Designing a minibinder for peptide chain release factor 2

A phenylalanine on a helix of the target was the landmark of this binding site, with side chains from two binder helices gathered around its ring. The target was peptide chain release factor 2 from Sphingobacteriales, possibly just one domain of it, and the binder was a 72-residue minibinder.

Target sequence: MTYKEQYLYLKQKTADSYNLWIKAQNQLASDEDGFLNEQLWDNLEFSASDLQKSQNEFNKFCSIIRKGKFSAHDILGEQQACA

Starting binder sequence: VNWKTPNGRELGALFRRYRKLLRKFRAVAAPDQARGGLMGLAETRAQMAEIRKEDAELARQRRAVLRRIARE

Computed backbone of the complex, before any changes:
Amino acid sequence: MTYKEQYLYLKQKTADSYNLWIKAQNQLASDEDGFLNEQLWDNLEFSASDLQKSQNEFNKFCSIIRKGKFSAHDILGEQQACA
Amino acid sequence: VNWKTPNGRELGALFRRYRKLLRKFRAVAAPDQARGGLMGLAETRAQMAEIRKEDAELARQRRAVLRRIARE
């Protein structure tokens, strides 16, 4: 897997997590009994926690790329010896 | 339920507080990232946690009132 492929994967994973969090918010706000449903509250917290983890993973990966000066086409975990 | 007794009036007040809390939640619910991305996430999450805490208190009070009404 290349650095570009991993970047796109993590970016999409974060976007999907964000959409799930928005869906959880809408479910709580839309259901007249939503606030009485602990499953909906748990799902809101789980989706928010998952989004935080995904964003952190993505940010950490971007920091590694910036610090390491890797090409988008380089293979993950390899060091370029001289070329 | 007899809405004119002290317990009935208390239950009515709890319904009004619940509706106010729901309006607050809808106002906090993100129309997306308008509040600044990751910082907006943390702030929105904290506000929704406070709303959940207040909702749990209202639920506790509602159960207590309903138990008193059931004994009348």

All structures and binding outcomes here were predicted by computer, not measured.

That phenylalanine was target Phe35. The site also offered the aromatic rings of Tyr18, Trp21 and Trp41 and the acidic side chains of Glu38, Asp42 and Glu45. Every substitution below was in the binder, and each mutant was made from, and compared with, the best design so far.

1. The pair p.Leu38Glu/p.Arg52Met was predicted to be strongly unfavorable for binding and was dropped. Binder Leu38, in the loop between the helices, had rested against target Gln55. Binder Arg52, in helix 2, had formed salt bridges with target Glu38 and Asp42 while lying against Trp41. The mutant could not be placed reliably on the target. Removing a positive charge and adding a negative one probably suited this acidic site poorly, though the two effects were not separated.

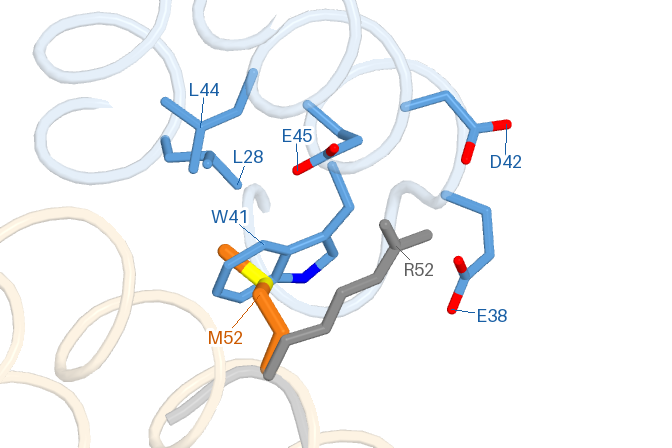
Binder p.Arg52Met laid onto the earlier pose, with the old side chain gray, the new one orange, and target residues including Glu38, Trp41 and Asp42 blue. These views use one predicted model apiece and draw its polar contacts as dashes; only those that persist from model to model count as bonds in the text.

2. When p.Met48Ile was applied, predicted binding went down, so methionine stayed. From helix 2, binder Met48 had packed against target Gln25 and Leu44, whereas isoleucine only grazed Trp21, Trp41, Leu44 and Glu45. Both side chains are hydrophobic, but isoleucine is shorter and branches next to the backbone, so it probably could not fill the same space.

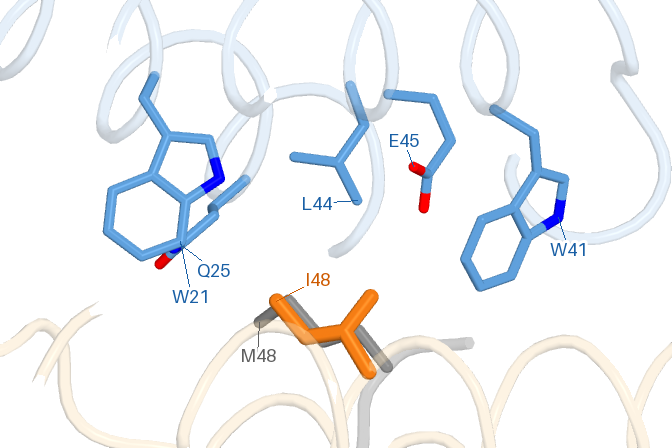
Binder p.Met48Ile with target Trp21, Gln25, Trp41, Leu44 and Glu45.

3. The substitution p.Asp32Ser yielded a binder predicted to be tighter and was carried forward. Binder Asp32, in helix 1, had scarcely reached target Tyr18. Serine settled against target Trp21, and the neighboring binder Gln33 gained a contact with target Ile22. A small, neutral side chain is easier to bury than a carboxylate, which may have let this stretch sit more closely against the target.

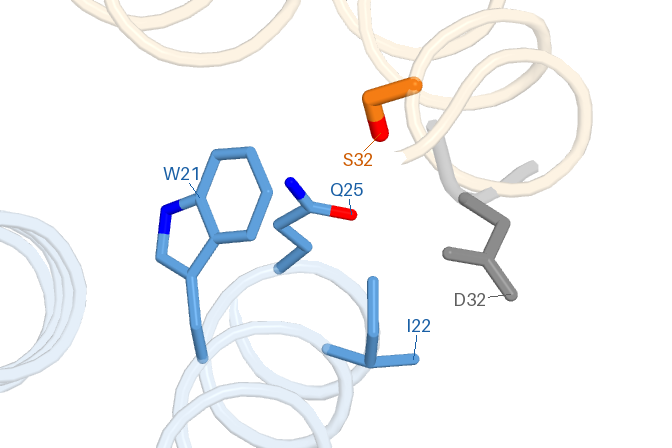
Binder p.Asp32Ser with target Trp21, Ile22 and Gln25, the old binder laid onto the new pose.

4. For the p.Ile51Met mutant, computed affinity declined, and isoleucine was retained. Binder Ile51, in helix 2, had leaned on target Phe35, while methionine gave up that contact and merely brushed Trp41. The compact, branched side chain may have presented a firmer surface to the ring than a long, flexible one could.

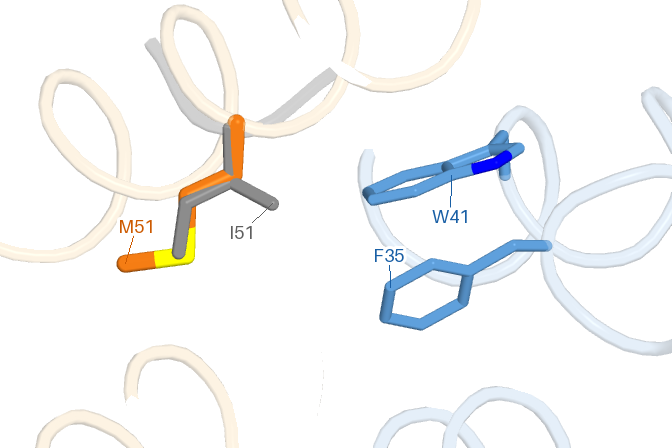
Binder p.Ile51Met with target Phe35 and Trp41.

5. The pair p.Met48Phe/p.Ala59Val was favorable for predicted binding, and both helix 2 substitutions entered the best design so far. Binder Phe48 kept methionine's contacts with target Gln25 and Leu44 and added Trp21. Binder Val59 reached target Leu36, where alanine had made no lasting contact. Each plausibly buried more hydrophobic surface, but this mutant alone could not show which mattered.

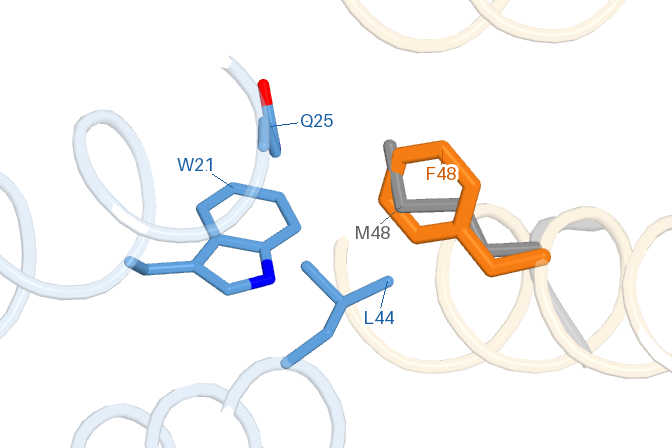
Binder p.Met48Phe with target Trp21, Gln25 and Leu44.

6. With p.Asp55His in the binder, modelled binding fell, and the substitution was discarded. Binder Asp55, in helix 2, had touched target Phe35 and Trp41 and formed a hydrogen bond with the latter. Histidine still touched both rings but hydrogen bonded to the Phe35 backbone instead. The exchange was apparently a poor one, perhaps because a carboxylate is a particularly good acceptor for the tryptophan ring NH.

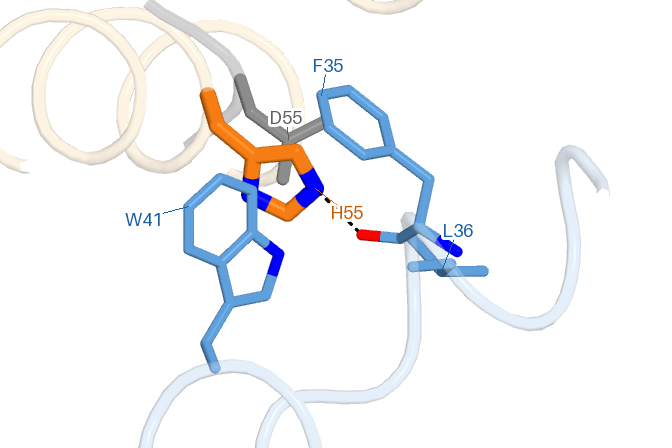
Binder p.Asp55His with target Phe35, Leu36 and Trp41.

7. Introducing p.Arg26Pro yielded a binder predicted to be far looser, and it was set aside. Binder Arg26, in helix 1, had made a hydrogen bond to the backbone of target Ala29. With proline, no dependable bound arrangement emerged. Proline cannot donate that bond and also tends to break helices, so the damage may have extended to nearby interface residues such as binder Phe25.

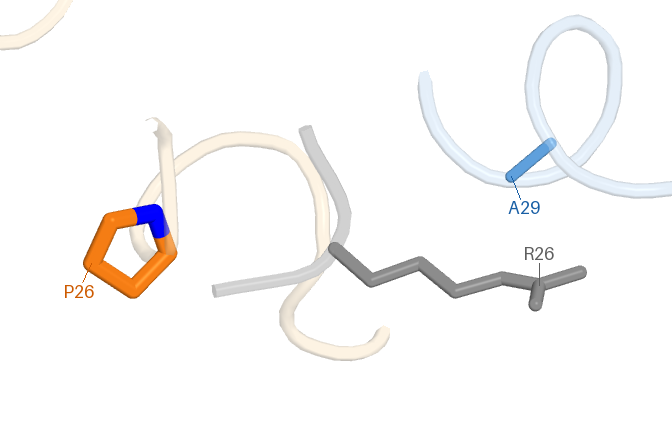
Binder p.Arg26Pro laid onto the earlier pose, with target Ala29.

8. For the p.Arg35Lys mutant, predicted affinity held about steady, and arginine remained. Neither side chain at this helix 1 position made a persistent contact with the target, and both carry a positive charge, which probably explained the tolerance. Binder Gln33 gained a hydrogen bond to target Asn26, but without evident benefit.

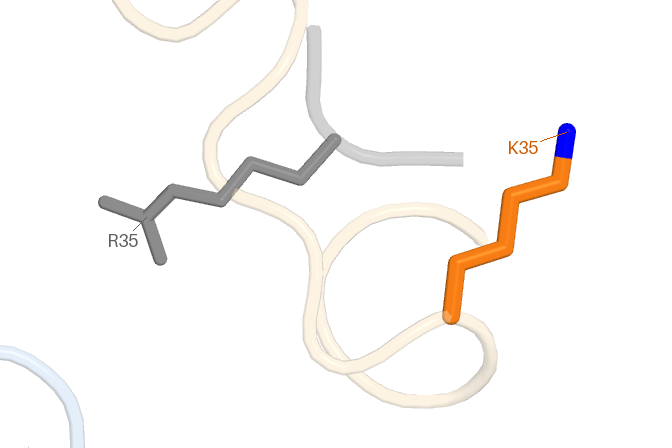
Binder p.Arg35Lys, the old binder laid onto the new pose, with no target residue close enough to draw.

9. The substitution p.Arg52Tyr was computed to be highly unfavorable for binding and was rejected. The mutant had no trustworthy placement on the target. Tyrosine could in principle stack against target Trp41, but it has no positive charge to offer Glu38 and Asp42. Unlike the first mutant, this one changed binder position 52 alone, showing that replacing the arginine could be enough to unsettle the modelled complex.

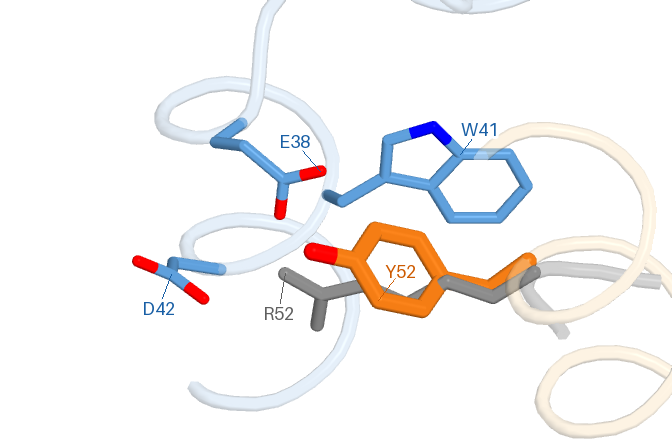
Binder p.Arg52Tyr laid onto the earlier pose, with target Glu38, Trp41 and Asp42.

10. When the reversion p.Phe48Met was applied, predicted binding stayed roughly flat, and phenylalanine was kept. Methionine held on to target Gln25 and Leu44 but lost Trp21. Elsewhere, binder Gln33 gained a hydrogen bond to target Asn26, and binder Leu38 met target Tyr18. Because binder Val59 was still present, the result suggested that valine had supplied much of the gain in mutant 5.

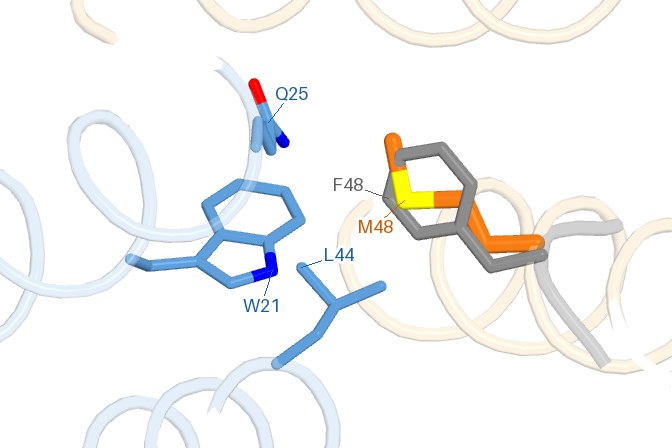
Binder p.Phe48Met with target Trp21, Gln25 and Leu44.

11. The substitution p.Asp55Phe gave a binder expected to be looser and was not adopted. Phenylalanine lay against target Phe35 and Trp41, as aspartate had, but could not keep the hydrogen bond to Trp41. Binder Leu21 also lost target Phe35, and binder Phe25 lost target Leu44. As with histidine, a bulky ring seemed a poor replacement for a small hydrogen bond acceptor, and here it may have crowded its neighbors too.

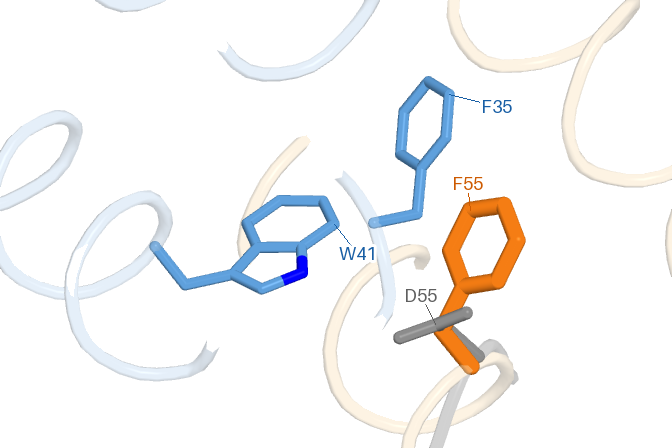
Binder p.Asp55Phe with target Phe35 and Trp41.

12. For the p.Arg35Gln/p.Phe48Leu mutant, modelled affinity declined, and neither substitution was kept. Binder position 35 still had no stable partner. Binder Leu48 retained target Leu44 but lost Trp21 and Gln25, while binder Phe25 parted from target Leu44. Leucine's shorter reach was the likelier cause, echoing isoleucine at this position, although an effect of the charge removed at position 35 could not be excluded.

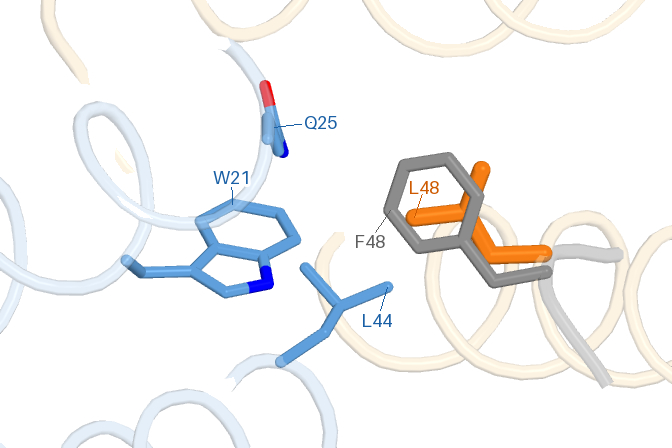
Binder p.Phe48Leu with target Trp21, Gln25 and Leu44.

13. The substitution p.Arg52Lys was unfavorable for predicted binding, so arginine stayed. Lysine still lay against target Trp41 but formed neither salt bridge with Glu38 or Asp42. Positive charge alone thus appeared insufficient. Arginine is longer and ends in a broad guanidinium group, which probably let it span two carboxylates in a way that lysine's single amine could not.

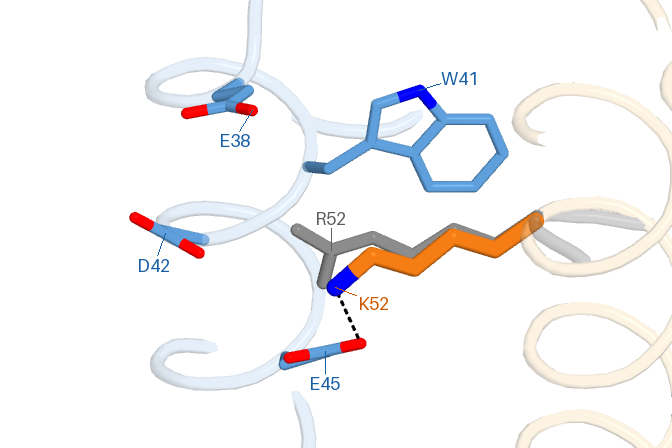
Binder p.Arg52Lys with target Glu38, Trp41, Asp42 and Glu45.

14. Once p.Leu22Asp was applied, computed binding dropped sharply, and the mutant was abandoned. Binder Leu22, in helix 1, had nestled against target Ala29 and Phe35. The mutant docked differently, with aspartate against target Ile22. Burying a charge in the original nonpolar patch would be costly, which may explain why the binder shifted.

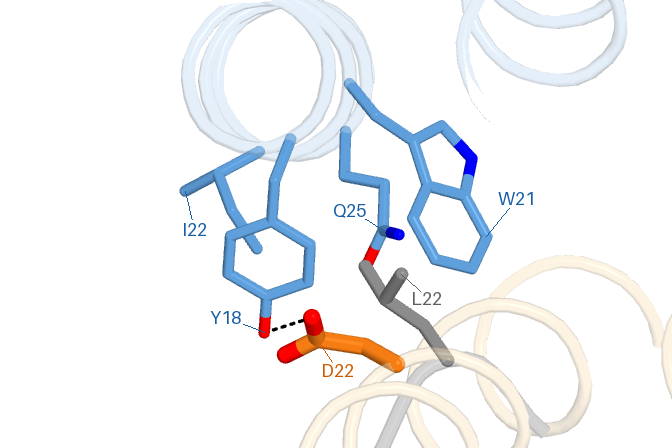
Binder p.Leu22Asp with target Tyr18, Trp21, Ile22 and Gln25, the old binder laid onto the new pose.

15. The pair p.Ile51Leu/p.Arg52Trp yielded a much looser binder in the prediction and was not carried forward. In the best design so far, binder Ile51 only skimmed target Phe35 and Trp41, while binder Arg52 held both salt bridges. No convincing complex was found for the mutant. Tryptophan cannot form those bridges, making it the stronger suspect, but leucine's contribution was not tested separately.

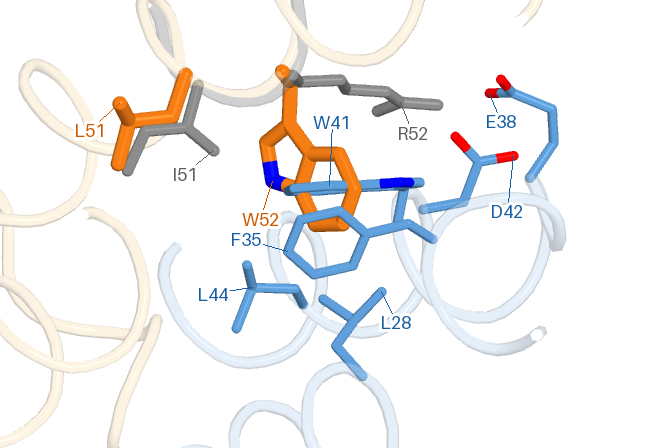
Binder p.Ile51Leu/p.Arg52Trp laid onto the earlier pose, with target residues including Phe35, Glu38, Trp41 and Asp42.

16. For the p.Leu38Pro mutant, predicted affinity improved, and proline was kept. Binder Leu38 had by then been resting on target Gln52, whereas proline met Leu51 and Gln55. The backbone of binder Gly36 gained a hydrogen bond to target Tyr18, and binder Gln33 gained one to target Asn26. Proline restricts backbone motion and may have held the loop in a shape suited to the target. The Asn26 bond alone was an unlikely explanation, having also appeared in two neutral mutants.

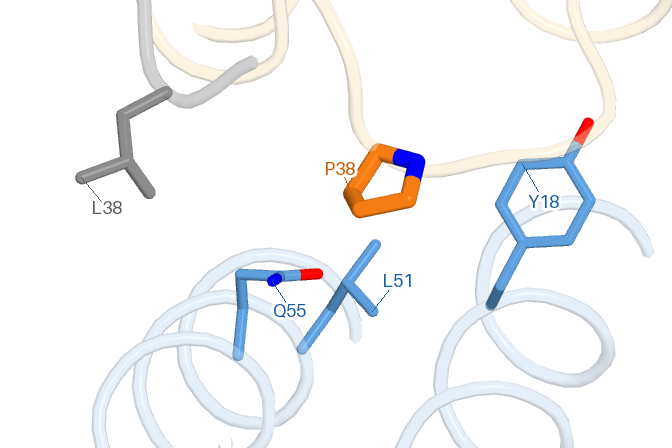
Binder p.Leu38Pro with target Tyr18, Leu51 and Gln55, the old binder laid onto the new pose.

The best design overall carried p.Asp32Ser/p.Leu38Pro/p.Met48Phe/p.Ala59Val. It was predicted to bind far better than the starting design, and its interface was modelled with confidence.

Final binder sequence: VNWKTPNGRELGALFRRYRKLLRKFRAVAAPSQARGGPMGLAETRAQFAEIRKEDAELVRQRRAVLRRIARE

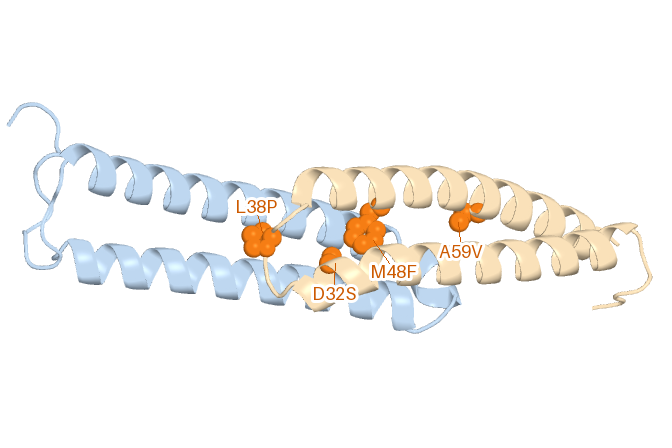
The whole final complex, with the target pale blue, the binder pale orange, and side chains that differ from the start as orange spheres.

Taken together, the predictions favored a binder that surrounded target Phe35 with hydrophobic side chains, supplied by Leu21, Leu22, Phe25 and Ile51, with Val59 likely helping at the edge of that patch. Beside it they favored two specific polar residues: binder Arg52, bridging target Glu38 and Asp42, and binder Asp55, accepting a hydrogen bond from target Trp41. Binder position 48 did best with phenylalanine or methionine, both able to reach target Gln25 and Leu44. Toward target Tyr18 and Trp21, the predictions preferred a small, neutral serine at binder position 32 and a proline in the loop at 38, while position 35 tolerated lysine.

The predictions disfavored every replacement tried for binder Arg52, even lysine, along with aromatic rings at 55, methionine at 51, and isoleucine and probably leucine at 48. In helix 1, they weighed heavily against a negative charge in place of Leu22 and against proline in place of Arg26.